Sequence variants of an antibody Fv against an AraC family transcriptional regulator

Target, an AraC family transcriptional regulator from Bacteroidota: MNVEICLKGYLENRIVQAMDFIEKNYAEKIYLEDIAMEACLSKYHFIRIFKEINGITPHQYLTSVRIEKAKRLLEIEVAVAEVCFAVGFESITSFSMLFKRAAGVSPSFYLRQKDS

Starting Fv, with heavy and light chains each numbered sequentially: VH: QVQLVQSGAEVKKPGASVKVSCKASGYIFRFQYINWVRQAPGQGLEWMGWIRPRKGTTNYAQKVQGRVTMTADTSTSTAYMDLRSLRSDDTAVYYCARLNWWNFLERLDVWGQGTTVTVSS VL: DIVMTQTPLSLSVTPGQPASISCKSSQSRSESDGDANFYWYLQKPGQPPQLLIYKVSNRASGVPDRFSGSGSGTDFTLKISRVEAEDVGIYYCMQDFRSRYTFGQGTKVEIK

All structures, and the effect of every change on binding, are computed predictions rather than measurements.

1. Heavy W102Y + light G34S is predicted to bind better than the starting design and becomes the template for further changes. Heavy Tyr102 keeps the tryptophan's contact with target Ile56 and also reaches Tyr61, while light position 34 makes no consistent contact before or after. Light Asn37 and Lys55 gain hydrogen bonds to the target backbone, and light Asp33 loses its salt bridge to target Lys100. Neither change can be credited alone.

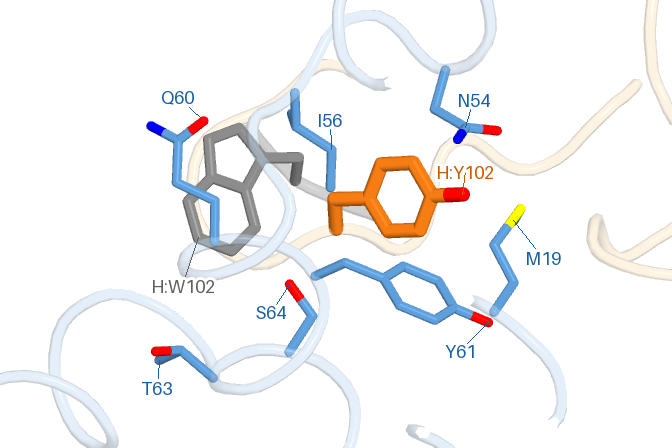
Heavy W102Y near target Ile56 and Tyr61, with the old side chain gray, the new one orange and target residues blue. The close-ups each come from a single predicted structure, whose polar contacts are dashed; the description keeps to bonds found in a majority of the models.

2. Light R29Y is predicted to bind worse than the template and is not kept. Both side chains only graze the target around Gly104 and Val105. Light Glu31 loses its hydrogen bond to the backbone of target Ser106, so the cost may be indirect.

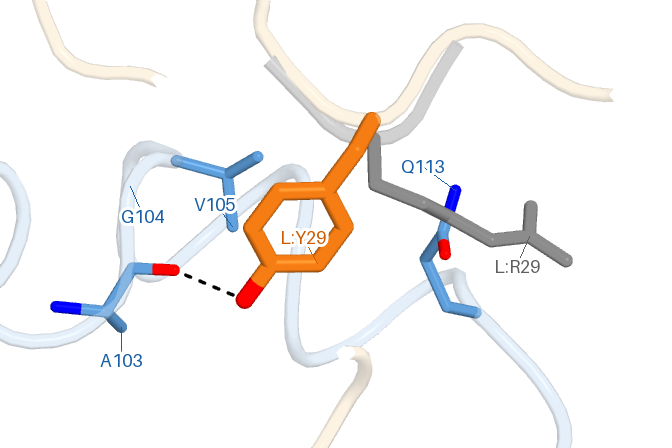
Light R29Y with target Gly104, Val105 and Gln113.

3. Heavy Y102R + heavy F104L + light S99K is strongly disfavored by the calculation. In the template, heavy Tyr102 rests against target Ile56 and Tyr61, heavy Phe104 meets target Arg101, and light Ser99 lies near target Lys71 and Arg72. The variant cannot be placed reliably. Lost aromatic packing and charge repulsion are plausible but unseparated causes.

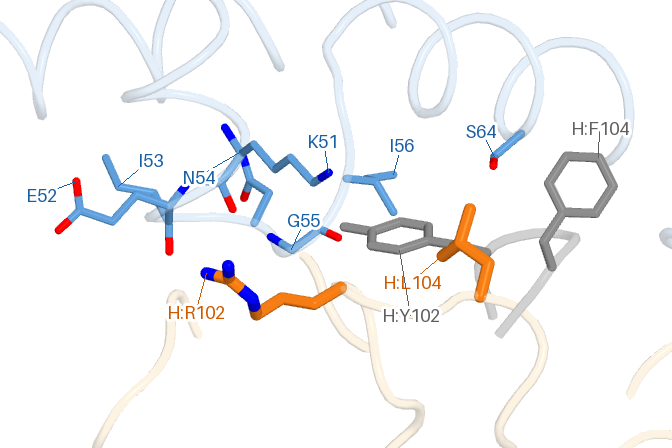
Heavy Y102R + F104L laid onto the template's pose, with target Asn54, Ile56 and Ser64.

4. Heavy F31H + light R98K is predicted to bind far worse. Heavy His31 retains target Met19 and hydrogen-bonds to Tyr61, but gives up the phenylalanine's contacts with Val16 and Glu23. Light Lys98 still engages target Tyr110 and Gln113 but lacks the arginine's salt bridge to Asp115. Heavy Trp101 also loses contact with target Tyr61. Either change could be responsible, conservative as both appear.

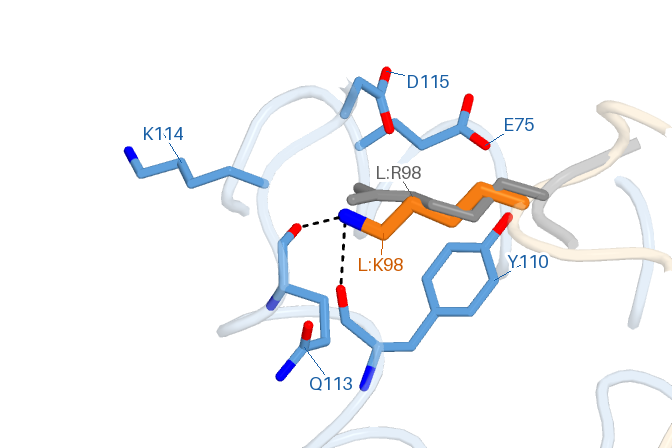
Light R98K with target Tyr110, Gln113 and Asp115.

5. Light S30L + S32W + F97N is predicted to be severely damaging. The original light serines sit at the fringe of the interface, near target Lys100, Gly104 and Val105, while light Phe97 lies against target Gln113. With no dependable model of this complex, added bulk in CDR-L1 cannot be distinguished from loss of the aromatic ring as the cause.

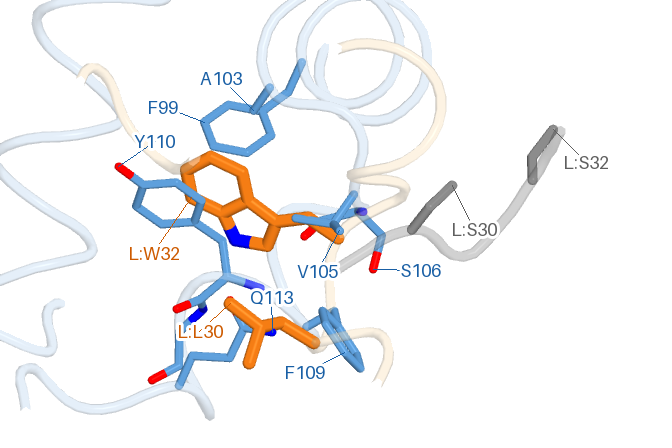
Light S30L + S32W laid onto the template's pose, with target Val105, Ser106 and Phe109.

6. The calculation strongly disfavors heavy F31E + heavy N103D + light R29Y. In the template, heavy Phe31 covers target Val16, Met19 and Glu23, and heavy Asn103 touches target Ala102 while its backbone bonds to Ser64. The variant's binding mode is uncertain. Glutamate probably suits a hydrophobic patch with an acidic edge poorly, but light R29Y is already unfavorable alone.

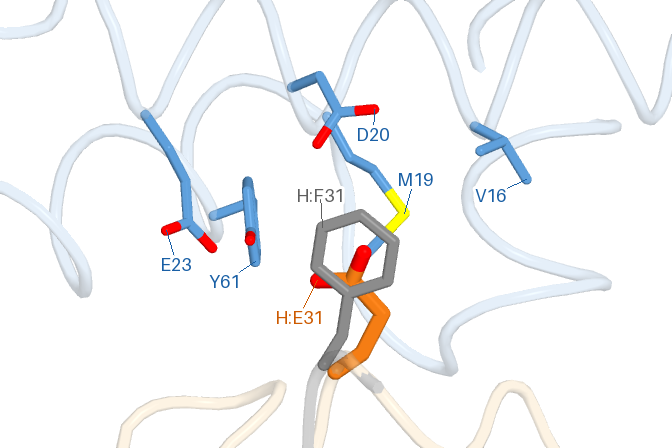
Heavy F31E laid onto the template's pose, with target Val16, Met19 and Glu23.

7. Light E31F is predicted to bind far worse. The glutamate hydrogen-bonds to the side chain and backbone of target Ser106 and leans on Phe109. Phenylalanine preserves only the contact with Phe109, which suggests that the polar bonds matter and that a ring cannot make up for them.

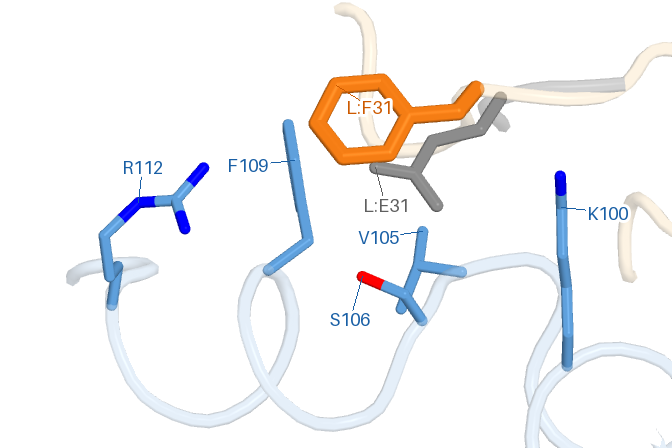
Light E31F with target Lys100, Ser106 and Phe109.

8. Light S30F is disfavored by the calculation. Like the serine, the phenylalanine merely brushes target Gly104 and Val105, so its larger surface adds no firm contact. Light Arg98 stops packing against target Gln113, possibly because the extra bulk shifts the neighboring loops.

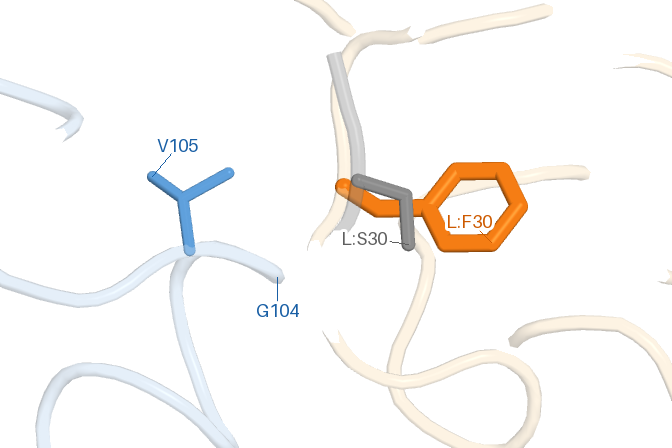
Light S30F with target Gly104 and Val105.

9. Light N37G is predicted to be highly damaging, and design 1 remains the template. The asparagine hydrogen-bonds to the backbone of target Ala102 and Ala103 at the end of a helix. No reliable arrangement emerges for the variant, but glycine has no side chain to supply those bonds and may also loosen the loop.

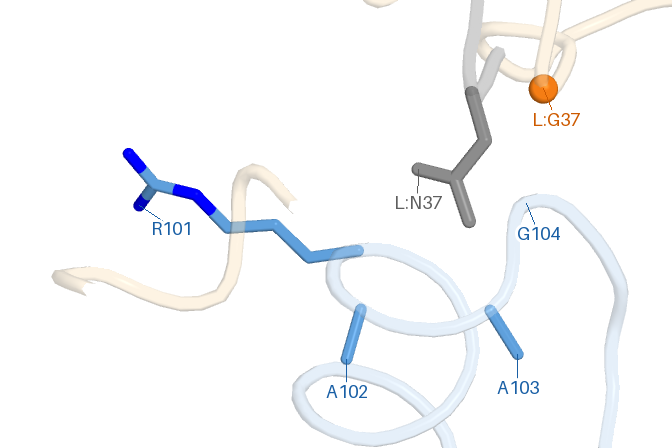
Light N37G with target Arg101, Ala102, Ala103 and Gly104.

10. Heavy R52Y is predicted to be advantageous and gives the new template. A salt bridge to target Glu23 is replaced by a hydrogen bond and packing with the same residue. Tyrosine may suit this site because it offers both while reducing positive charge beside heavy Arg54. Elsewhere, heavy Asn103 gains contact with target Ile56 and light Arg98 with target Glu75. Light Lys55 gains a bond to the backbone of target Ala102 as light Asn37 loses its bond to Ala103.

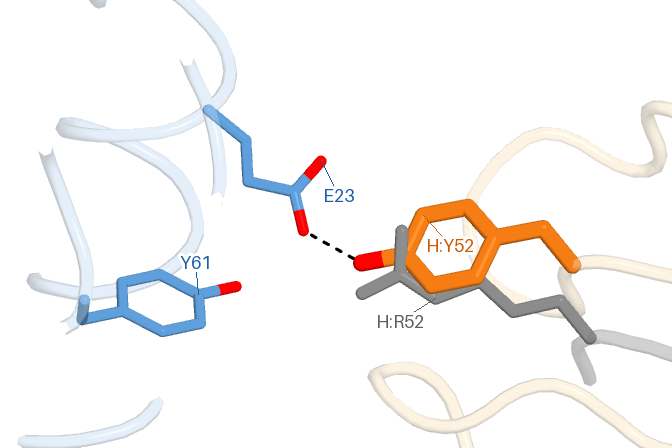
Heavy R52Y with target Glu23 and Tyr61.

11. Light R29Y, now made on design 10, is predicted to bind far worse. Either residue only skims target Val105, Phe109 and Gln113, so local contacts do not explain the result. Among several more distant shifts, heavy Phe104 parts from target Leu98 and heavy Glu106 loses a salt bridge to target Lys71, again suggesting an indirect effect.

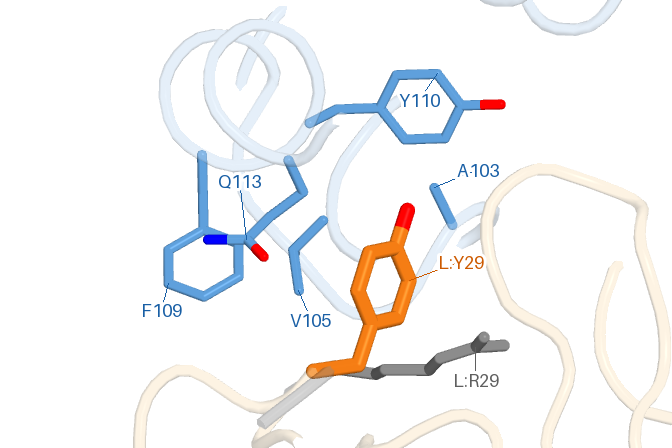
Light R29Y with target Val105, Phe109 and Gln113.

12. Heavy Y102W + heavy N103I + light F97L is favored by the calculation and becomes the template. The restored heavy Trp102 contacts target Met19, Asn54 and Ser64 as well as Ile56 and Tyr61. Heavy Ile103 keeps its backbone bond to target Ser64 and trades Ile56 for packing against Gln60, Thr63, Ser64 and Ala102, while heavy Phe104 leaves target Thr63 and Ile67. Light Leu97 retains target Gln113 but not Lys114 or Asp115. Broader packing by heavy positions 102 and 103 may explain the gain, although no change is tested separately.

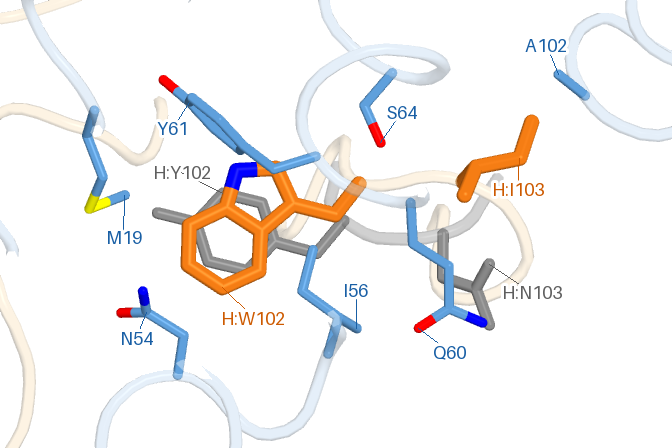
Heavy Y102W + N103I with target Met19, Ile56, Gln60, Tyr61 and Ser64.

13. Heavy F31I is predicted to be severely damaging. Isoleucine reaches target Met19 but no longer Val16 or Glu23. Heavy Tyr52 also loses its hold on target Glu23, although heavy Trp102 gains a bond to the backbone of target Asn54. Hydrophobicity alone seems insufficient here, since isoleucine, like histidine in design 4, covers less of the helix than phenylalanine.

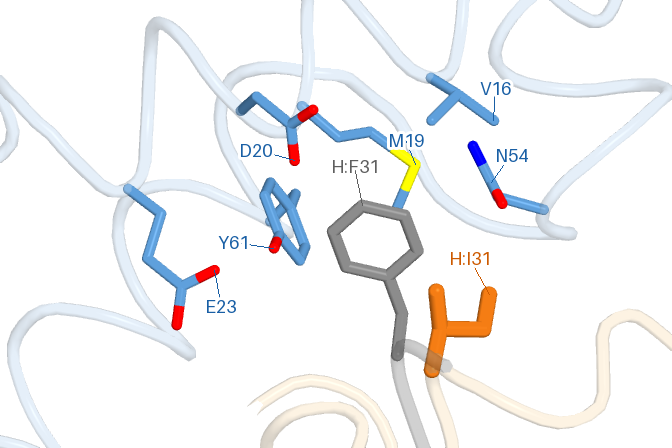
Heavy F31I with target Val16, Met19 and Glu23.

14. Heavy R54W is predicted to be tolerated, performing about as well as the template, which is retained. The arginine's salt bridges to target Asp20 and Glu23 give way to a hydrogen bond with Asp20 and packing against Glu23 and Lys24. The new contacts may roughly offset the lost charge pairing.

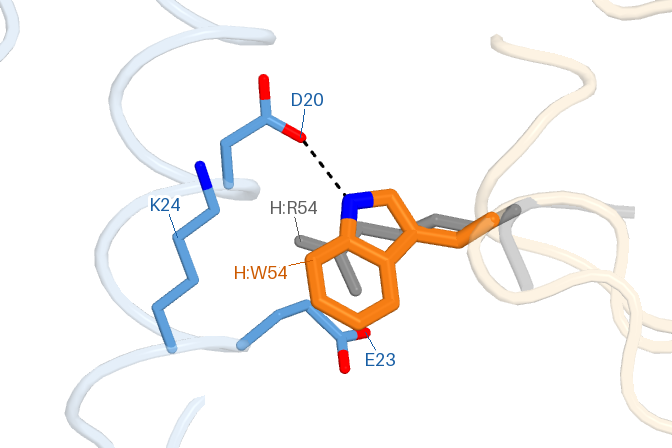
Heavy R54W with target Asp20, Glu23 and Lys24.

Design 12 is the best overall and is predicted to bind far better than the start, with a confidently modelled interface. It carries heavy R52Y + N103I and light G34S + F97L, heavy position 102 having returned to tryptophan.

Final sequence: VH: QVQLVQSGAEVKKPGASVKVSCKASGYIFRFQYINWVRQAPGQGLEWMGWIYPRKGTTNYAQKVQGRVTMTADTSTSTAYMDLRSLRSDDTAVYYCARLNWWIFLERLDVWGQGTTVTVSS VL: DIVMTQTPLSLSVTPGQPASISCKSSQSRSESDSDANFYWYLQKPGQPPQLLIYKVSNRASGVPDRFSGSGSGTDFTLKISRVEAEDVGIYYCMQDLRSRYTFGQGTKVEIK

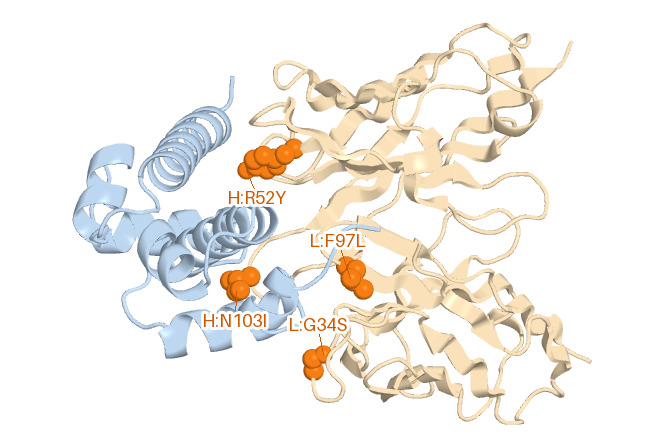
The final complex, with the target pale blue, the binder pale orange and side chains that differ from the start as orange spheres.

Against this target, the predictions favor large aromatic and hydrophobic heavy chain residues laid across the helices. Heavy Phe31 covers target Val16 and Met19, while heavy Trp101, Trp102 and Ile103 cover the surface around target Tyr61 and Ser64. At the target's acidic Asp20 and Glu23, tyrosine is preferred to arginine at heavy position 52, and heavy position 54 accepts arginine or tryptophan, so hydrogen bonding with packing can stand in for a salt bridge.

On the light chain, the predictions favor specific polar contacts: Glu31 for target Ser106, Asn37 for the target backbone at Ala102 and Ala103, and probably Arg98 for target Tyr110, Gln113 and Asp115. They argue against shrinking heavy Phe31, removing the hydrogen-bonding groups of light Glu31 or Asn37, and placing aromatic rings at light positions 29 and 30, where they find little target surface.